User: The target is a STAS/SEC14 domain-containing protein from Bacteroidales.

Target sequence: MDTIEVFKSSYGNAYYYPSTKTVEVTWNGSQTFEEYKTLFESLLAFQRDSMFEVKFYLSDIRKQGVISPKSRKWFEQVALPKAIEQGLKAAAVVFDGNAFKRYYLNLIMQVANVYKLPLKFFNSKDEAYKWFNSLEL

Starting minibinder: SRELRRRLARVERAMARYMARPEAEEHFGREAFRELGKYVELLYDDIREWLEEGELDDAREVIEELERMQEQLERELEEAIERKARAA

Backbone model:
């Protein structure tokens, strides 16, 4: 199984899997705005500059803390549109079903709908990949 | 800026009333309710920072989101209380 380390830190890791054309991010704790931006800028650079196609983004937030509104707005206004322009086809979020996280994710989904990017929540990576496989891509 | 600060103060008070209701913590669950509180404090901090910097469009946008969030939270709690009372 081949993997490519895209980013590694104490607050989040990102790996690309050529077999599924997916970048998986696993968040740990809370991130400052600069930490949040740095991880996503690494993903965007990988997507832009590498020879690998990135079709899917999977975000595992089960161990992530609360994200600031400043970070959320930057994601919505800058990172997400750029990822879509660079070829992203769908996104999945794996979370623990927590009522607050569900509320927060619904805000993100509203923005993804505006950009017409399929985005769904799951309680496991297996369900997320099952969904990715169901998309005629 | 003065109008936005008044709106922020109003929604902060409404949110404080919501957070003080035992039914709200019960509805959310203890851990999720703690996370909601942390998120709300980050909202206030970011809005105040934008107001101090003169970034009024950013501040207004998030104040409006906070107002909608407060209304939705209140509505969802009242619906949950109604369901529980009917089932009992």
């Amino acid at each position: 199984m081949d993997t490519i380390e895209v980013f590694k830190s104490s607050y989040g890791n990102a790996y690309y899997y050529p077999s599924t054309k997916t970048v998986e991010v696993t968040w740990n704790g809370s991130q400052t705005f600069e930490e949040y931006k740095t991880l996503f800028e690494s993903l965007l650079a990988f997507q832009r500059d590498s020879m690998f196609e990135v079709k899917f983004y999977l975000s595992d937030i089960r161990k992530q803390g609360v994200i600031s509104p400043k970070s959320r707005k930057w994601f919505e206004q800058v990172a997400l549109p750029k990822a879509i322009e660079q070829g992203l086809k769908a996104a999945a979020v794996v979370f623990d079903g927590n009522a607050f996280k569900r509320y927060y994710l619904n805000l993100i989904m509203q923005v993804a709908n505006v950009y017409k990017l399929p985005l769904k929540f799951f309680n496991s990576k297996d369900e997320a990949y099952k969904w990715f496989n169901s998309l005629e891509l | 800026s003065r109008e936005l600060r008044r709106r922020l103060a109003r929604v902060e008070r409404a949110m404080a009333r919501y957070m003080a209701r035992p039914e709200a913590e019960e509805h959310f669950g203890r851990e999720a309710f703690r996370e909601l509180g942390k998120y709300v404090e980050l909202l206030y901090d970011d809005i105040r920072e934008w107001l101090e910097e003169g970034e009024l469009d950013d501040a207004r946008e998030v104040i409006e989101e906070l107002e909608r969030m407060q209304e939705q939270l209140e509505r969802e709690l009242e619906e949950a209380i109604e369901r529980k009372a009917r089932a009992a």

Advisor: Every structure and effect on binding here comes from computation, not experiment.

User: Tell me whether Y39L affects how the binder is predicted to bind.

Advisor: It seems to: predicted binding weakens sharply. The binder's Y39, on helix 3, lies against the target's V66, P69, F100 and Y104 and hydrogen-bonds to its R72. Leucine has neither the broad ring nor the hydroxyl, which may be why no reliable binding pose emerges. The starting design remains the template for further changes.

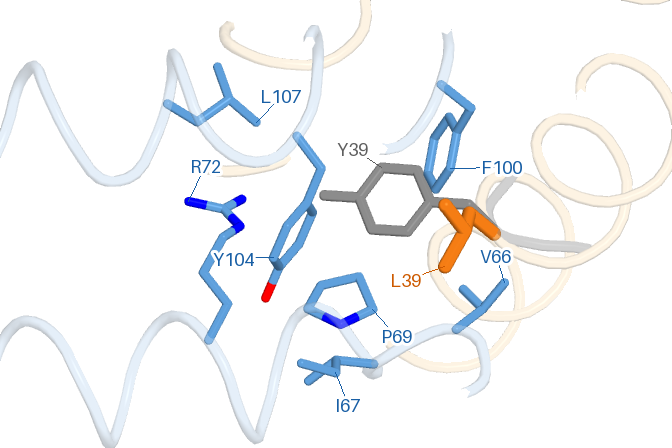
Y39L overlaid on the starting pose near target V66, P69, R72 and F100, with the old side chain gray, the new one orange and target residues blue. In every panel, a dashed line is a polar contact in that particular model; the description keeps to bonds found in a majority of the models.

User: With F28W/E65D/Q72L, is predicted binding tightened or loosened?

Advisor: Greatly loosened, by the look of it, and the model cannot place the binder with confidence. In the template, F28 on helix 2 meets the target's A99 and F100. On helix 4, E65 forms a salt bridge with target R72, and Q72 touches target Y103. A bulkier ring or a shorter acid could fit poorly, but the effects can't be separated.

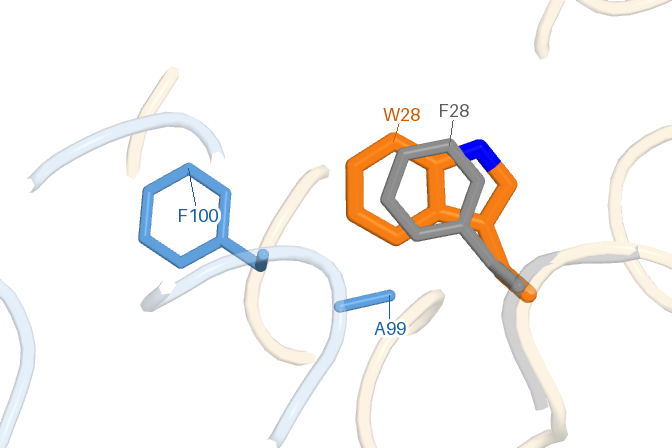
F28W overlaid on the template's pose, beside target A99 and F100.

User: True or false: A32L/D46S/E61Q strengthens predicted binding.

Advisor: False; predicted binding gets much weaker, with no dependable pose. The binder's A32 only grazes target N98, A99 and F100, so leucine may crowd that spot. D46 hydrogen-bonds to the backbone of target K70, and E61 pairs with target K73. Losing these acids beside lysines could also hurt.

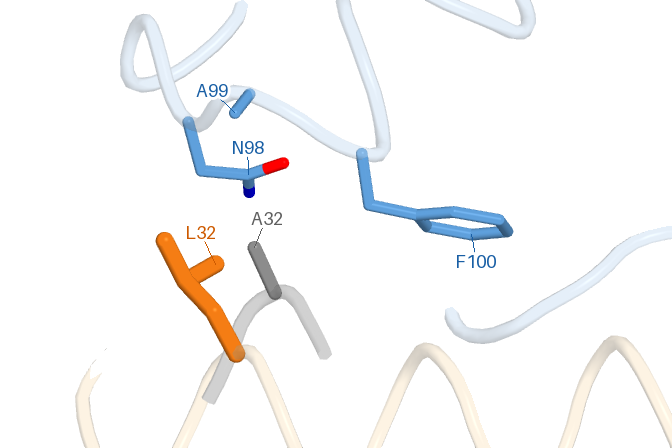
A32L beside target N98, A99 and F100.

User: Tell me plainly whether E35F helps or harms predicted binding.

Advisor: It harms it badly, leaving the predicted pose uncertain. The binder's E35, on helix 3, rests against target V66 and F100, hydrogen-bonds to N98 and forms a salt bridge with K101. Phenylalanine offers nonpolar surface but can make neither polar interaction, which likely explains the loss.

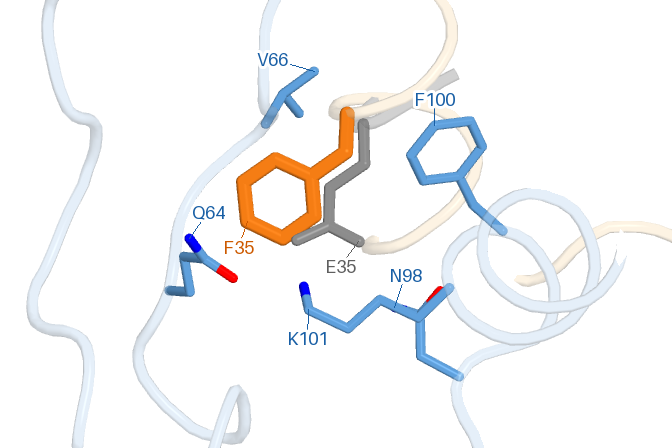
E35F overlaid on the template's pose, among target V66, N98, F100 and K101.

User: Should I expect L42K/D46N/E61D to leave binding intact, or change it?

Advisor: Expect a change, much for the worse, with no trustworthy pose. Lysine puts a charge where the binder's L42 covers target V66 and S68. Asparagine neutralizes D46 beside target K70, and aspartate shortens the acid that reaches target K73. Any of these could be responsible.

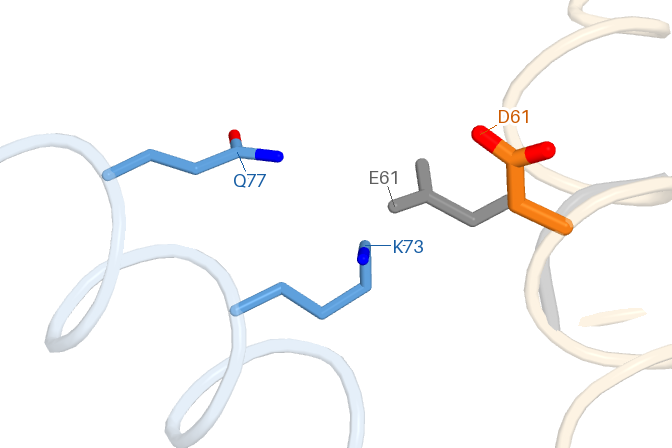
E61D overlaid on the template's pose, near target K73 and Q77.

User: Does W50R affect how the binder is predicted to bind?

Advisor: It seems to: predicted binding improves. The binder's W50, on helix 3, leans on target K70, whereas arginine makes no lasting contact. The binder's L42 shifts from target V66 to P69, and D46 loses its hydrogen bond to the target's K70 backbone. These contacts don't explain the gain. This design becomes the template.

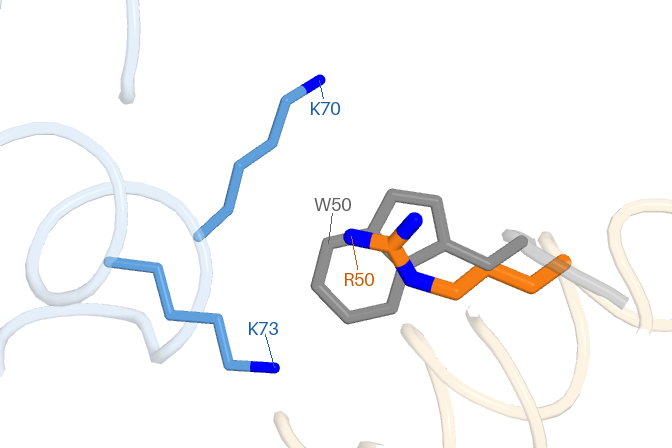
W50R near target K70 and K73.

User: With L42T, does the modelled binding tighten or loosen?

Advisor: It loosens, by the look of it. The binder's L42 covers target S68 and P69, while threonine reaches only P69. The binder's E35 also loses target V66 and K101, and Y39 loses target P69. A smaller, more polar side chain may seat helix 3 less well. The template keeps leucine.

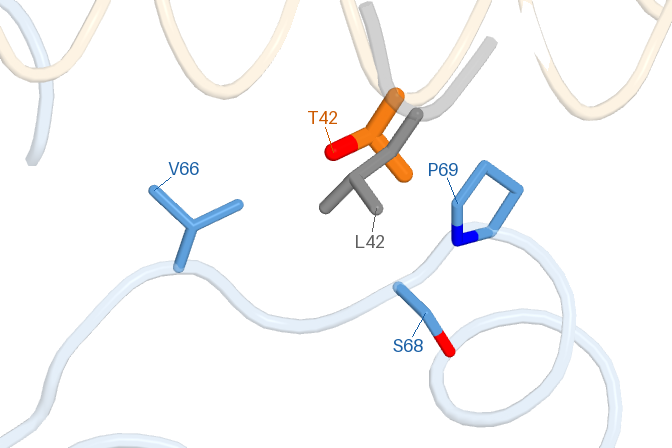
L42T beside target V66, S68 and P69.

User: True or false: K38E strengthens predicted binding.

Advisor: True, predicted binding improves. Lysine and glutamate both rest against target V66 from helix 3, and no new salt bridge appears. An acid may simply suit a target face carrying K70, R72, K73 and K101, though the contacts don't show that. The template now has E38 and R50.

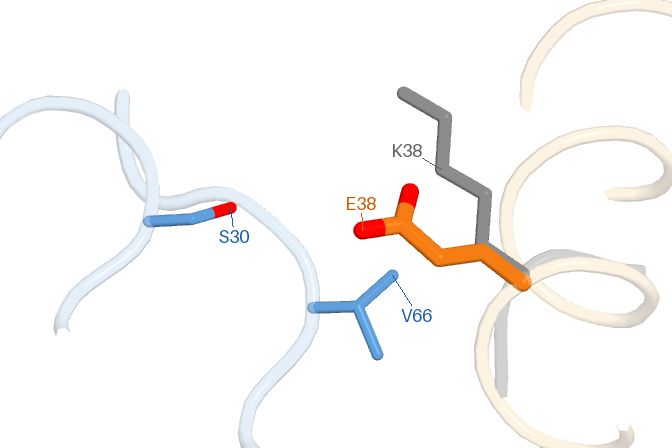
K38E near target S30 and V66.

User: Plainly, does L43R/M69F/A87E help or harm predicted binding?

Advisor: It does heavy harm in the prediction, which finds no convincing pose. The binder's L43 touches target P69, its M69 touches target Y103, and A87 lies off the interface. Arginine near the target's positive charges or a rigid ring against Y103 could be the trouble, but neither is isolated.

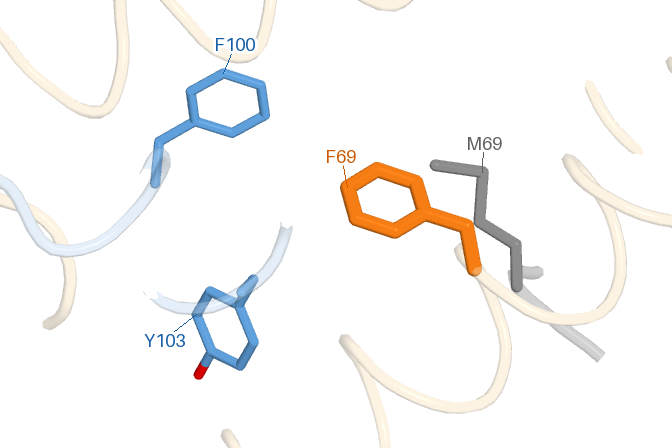
M69F beside target F100 and Y103.

User: Should I expect Y39M to preserve binding, or change it?

Advisor: Expect it to change, greatly for the worse; the binder's placement becomes unreliable. Methionine is long and nonpolar, but presumably can't match tyrosine's flat surface against target V66, P69, F100 and Y104, or its hydrogen bond to R72.

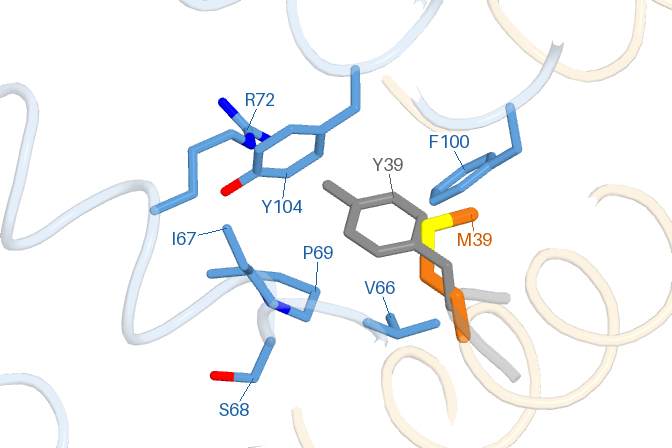
Y39M overlaid on the template's pose, among target V66, P69, R72, F100 and Y104.

User: Tell me whether E64D/R68D/M69L affects predicted binding.

Advisor: It doesn't appear to. All lie on the binder's helix 4, where positions 64 and 68 make no persistent target contact before or after. Leucine takes over methionine's contact with target Y103. The template stays as it is.

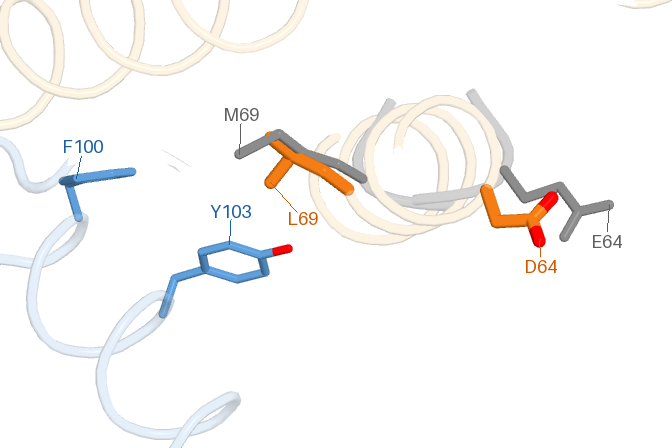
M69L and E64D, with target F100 and Y103.

User: With M69L alone, is predicted binding tightened or loosened?

Advisor: Seemingly neither. Both side chains lie against target Y103, suggesting that either aliphatic residue serves this aromatic patch. The template keeps M69.

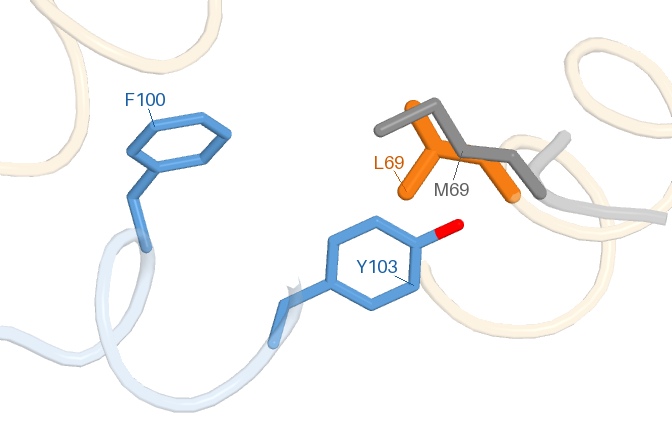
M69L beside target F100 and Y103.

User: True or false: Y39D strengthens predicted binding.

Advisor: False; predicted binding gets far weaker, and no credible pose is found. Aspartate might in principle pair with target R72, but it is short and puts a charge where the binder's ring covers target V66, P69, F100 and Y104. Like leucine and methionine, it lacks tyrosine's ring and hydroxyl.

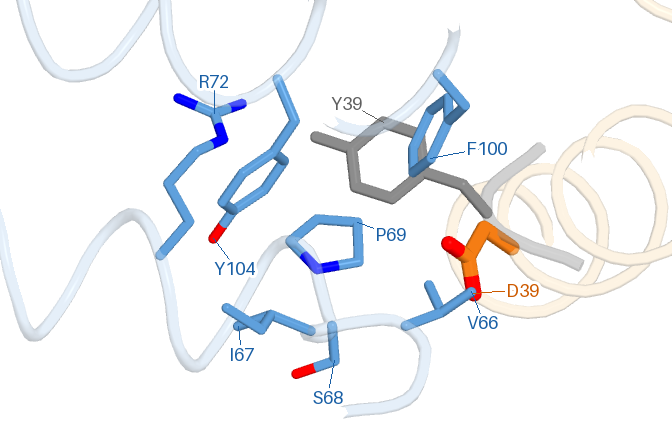
Y39D overlaid on the template's pose, among target V66, P69, R72, F100 and Y104.

User: Tell me plainly whether E31A/A32P/Y39M helps or harms predicted binding.

Advisor: It harms it severely, and the modelled pose is in doubt. The binder's E31 only brushes target N98, and A32 sits against target A99, where proline could distort helix 3. Y39M alone already gives a loss like this, so little can be learned about the other changes.

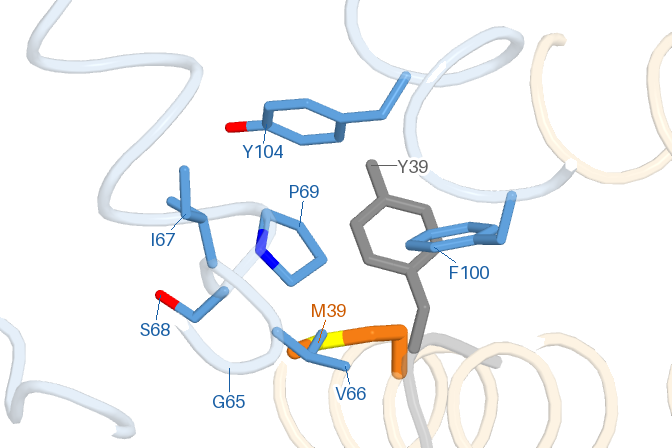
Y39M overlaid on the template's pose, near target V66, P69, F100 and Y104.

User: Should I expect L43S to leave binding intact, or alter it?

Advisor: Expect it to stay about intact. The binder's L43 presses on target P69, which serine merely skims. The binder's L42 also loses target P69, while E61 gains contact with target K73. Leucine's bulk seems dispensable here, but the change isn't adopted.

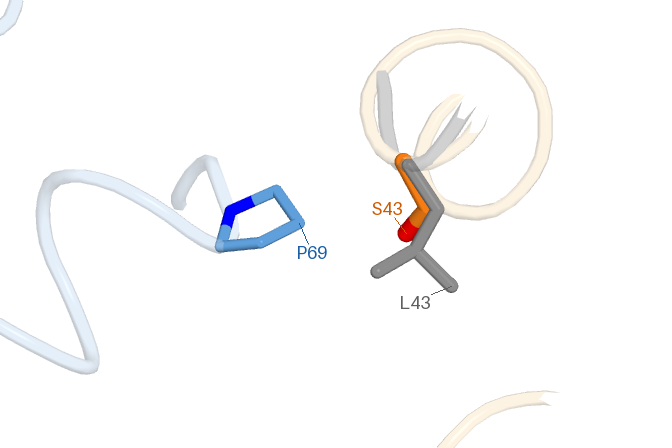
L43S beside target P69.

User: Does M19L affect predicted binding?

Advisor: It doesn't appear to. Position 19 is on the binder's helix 1, and neither side chain keeps any contact with the target. The template is unchanged.

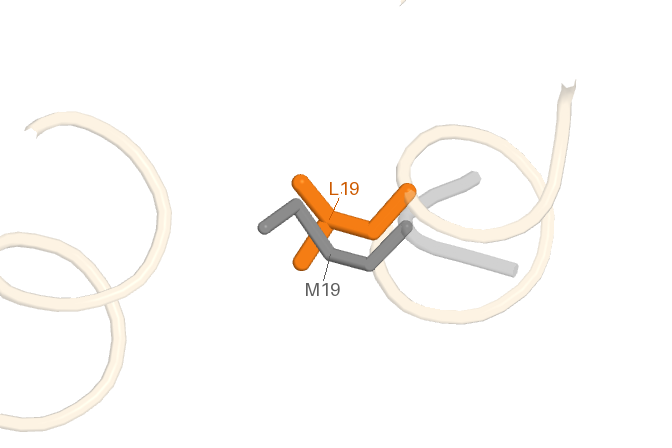
M19L, with no target residue close enough to draw.

User: With E31D/L43E/E65N, is predicted binding tighter or looser?

Advisor: Looser, by the look of it. The binder's D31 grazes target N98 much as E31 does. E43 trades contact with target P69 for a salt bridge to target R72, which N65 no longer reaches. The binder's Y39 loses target P69 and its hydrogen bond to R72, and L42 loses target S68, though D46 gains P69. Moving the arginine's acidic partner may unsettle the tyrosine, but no change is isolated. The template stands.

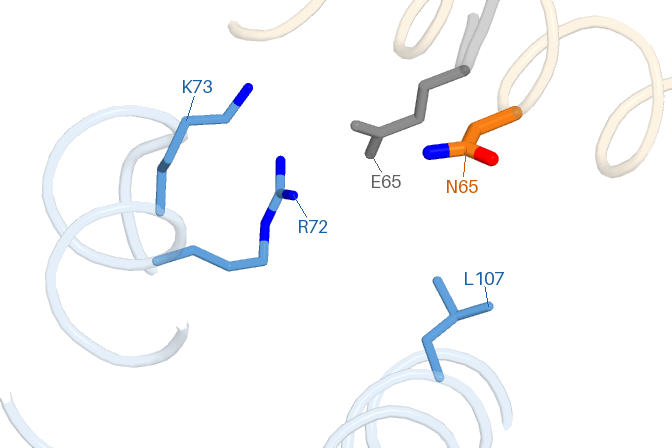
E65N near target R72, K73 and L107.

User: True or false: E35Q/E38R/Y39S strengthens predicted binding.

Advisor: False; predicted binding falls steeply, with no well-defined pose. Glutamine can't keep the salt bridge from the binder's E35 to target K101, arginine restores a positive charge beside target V66, and serine removes the ring against target V66, P69 and F100. Each is a plausible cause.

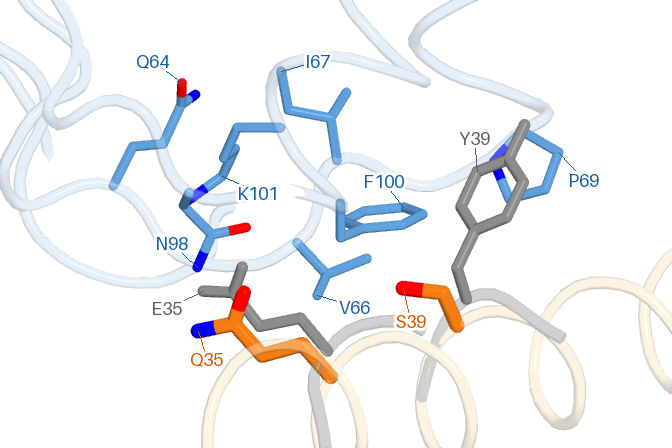
Y39S and E35Q overlaid on the template's pose, near target V66, P69, N98, F100 and K101.

User: Plainly, does L43S/R50W/R68D help or harm predicted binding?

Advisor: It helps greatly in the prediction, and this design becomes the template. Where the binder's R50 has no stable contact, W50 spreads across target P69, K70 and K73. S43 keeps contact with target P69, though L42 loses it. The binder's D46 now touches target K70 and hydrogen-bonds to its backbone and to target S68. The binder's position 68 stays off the interface.

Serine may leave room for tryptophan to settle against the proline and the lysines' nonpolar stems. That would fit L43S being neutral alone and arginine beating tryptophan when L43 is present. Still, E38 and D68 also differ from that earlier comparison, so no single change earns the credit.

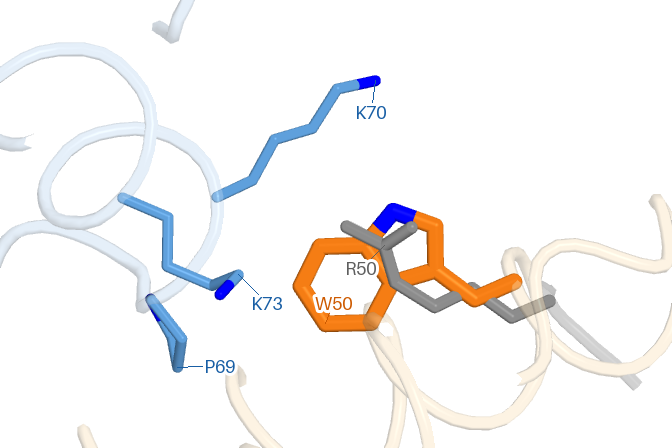
R50W beside target P69, K70 and K73.

User: Which design is best overall, and what does this target want?

Advisor: The last one, which amounts to K38E/L43S/R68D relative to the start. It is predicted to bind far better, with a confidently modelled interface.

Final sequence: SRELRRRLARVERAMARYMARPEAEEHFGREAFRELGEYVELSYDDIREWLEEGELDDAREVIEELEDMQEQLERELEEAIERKARAA

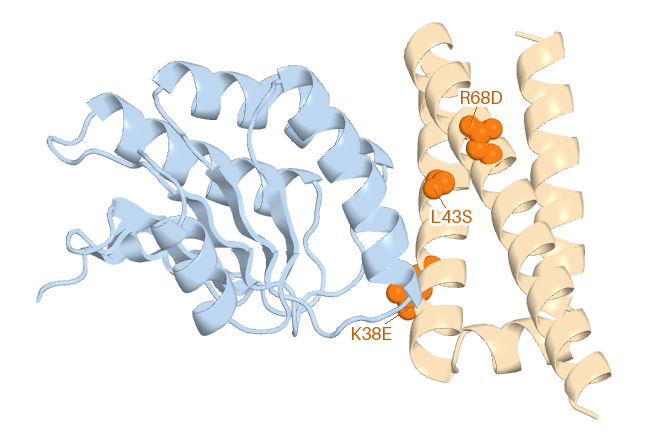
The final complex, with the target pale blue, the binder pale orange and side chains that differ from the start as orange spheres.

The predictions favor an interface carried by the binder's helix 3. They want tyrosine at 39, against target V66, P69 and F100 and hydrogen-bonded to R72; glutamate at 35, for target N98 and K101; and leucine at 42, over target V66 and S68. Glutamate is preferred to lysine at 38. Tryptophan at 50 does best in the company of E38, a small S43 and D68.

Around that core, the favored design meets positive charges with acids: binder D46 and E49 at target K70, D58 and E61 at target K73, and E65 at target R72. Binder F28 and L36 cover target F100, and methionine or leucine at 69 suits target Y103. Apart from position 69, none of these is tested alone.

The predictions argue against replacing the binder's Y39, putting phenylalanine at 35 or shrinking L42 to threonine. Less certainly, since the evidence comes from combined changes, they disfavor a charge at 42 or 43 and neutralizing or shortening the acids that face the target's lysines and arginine.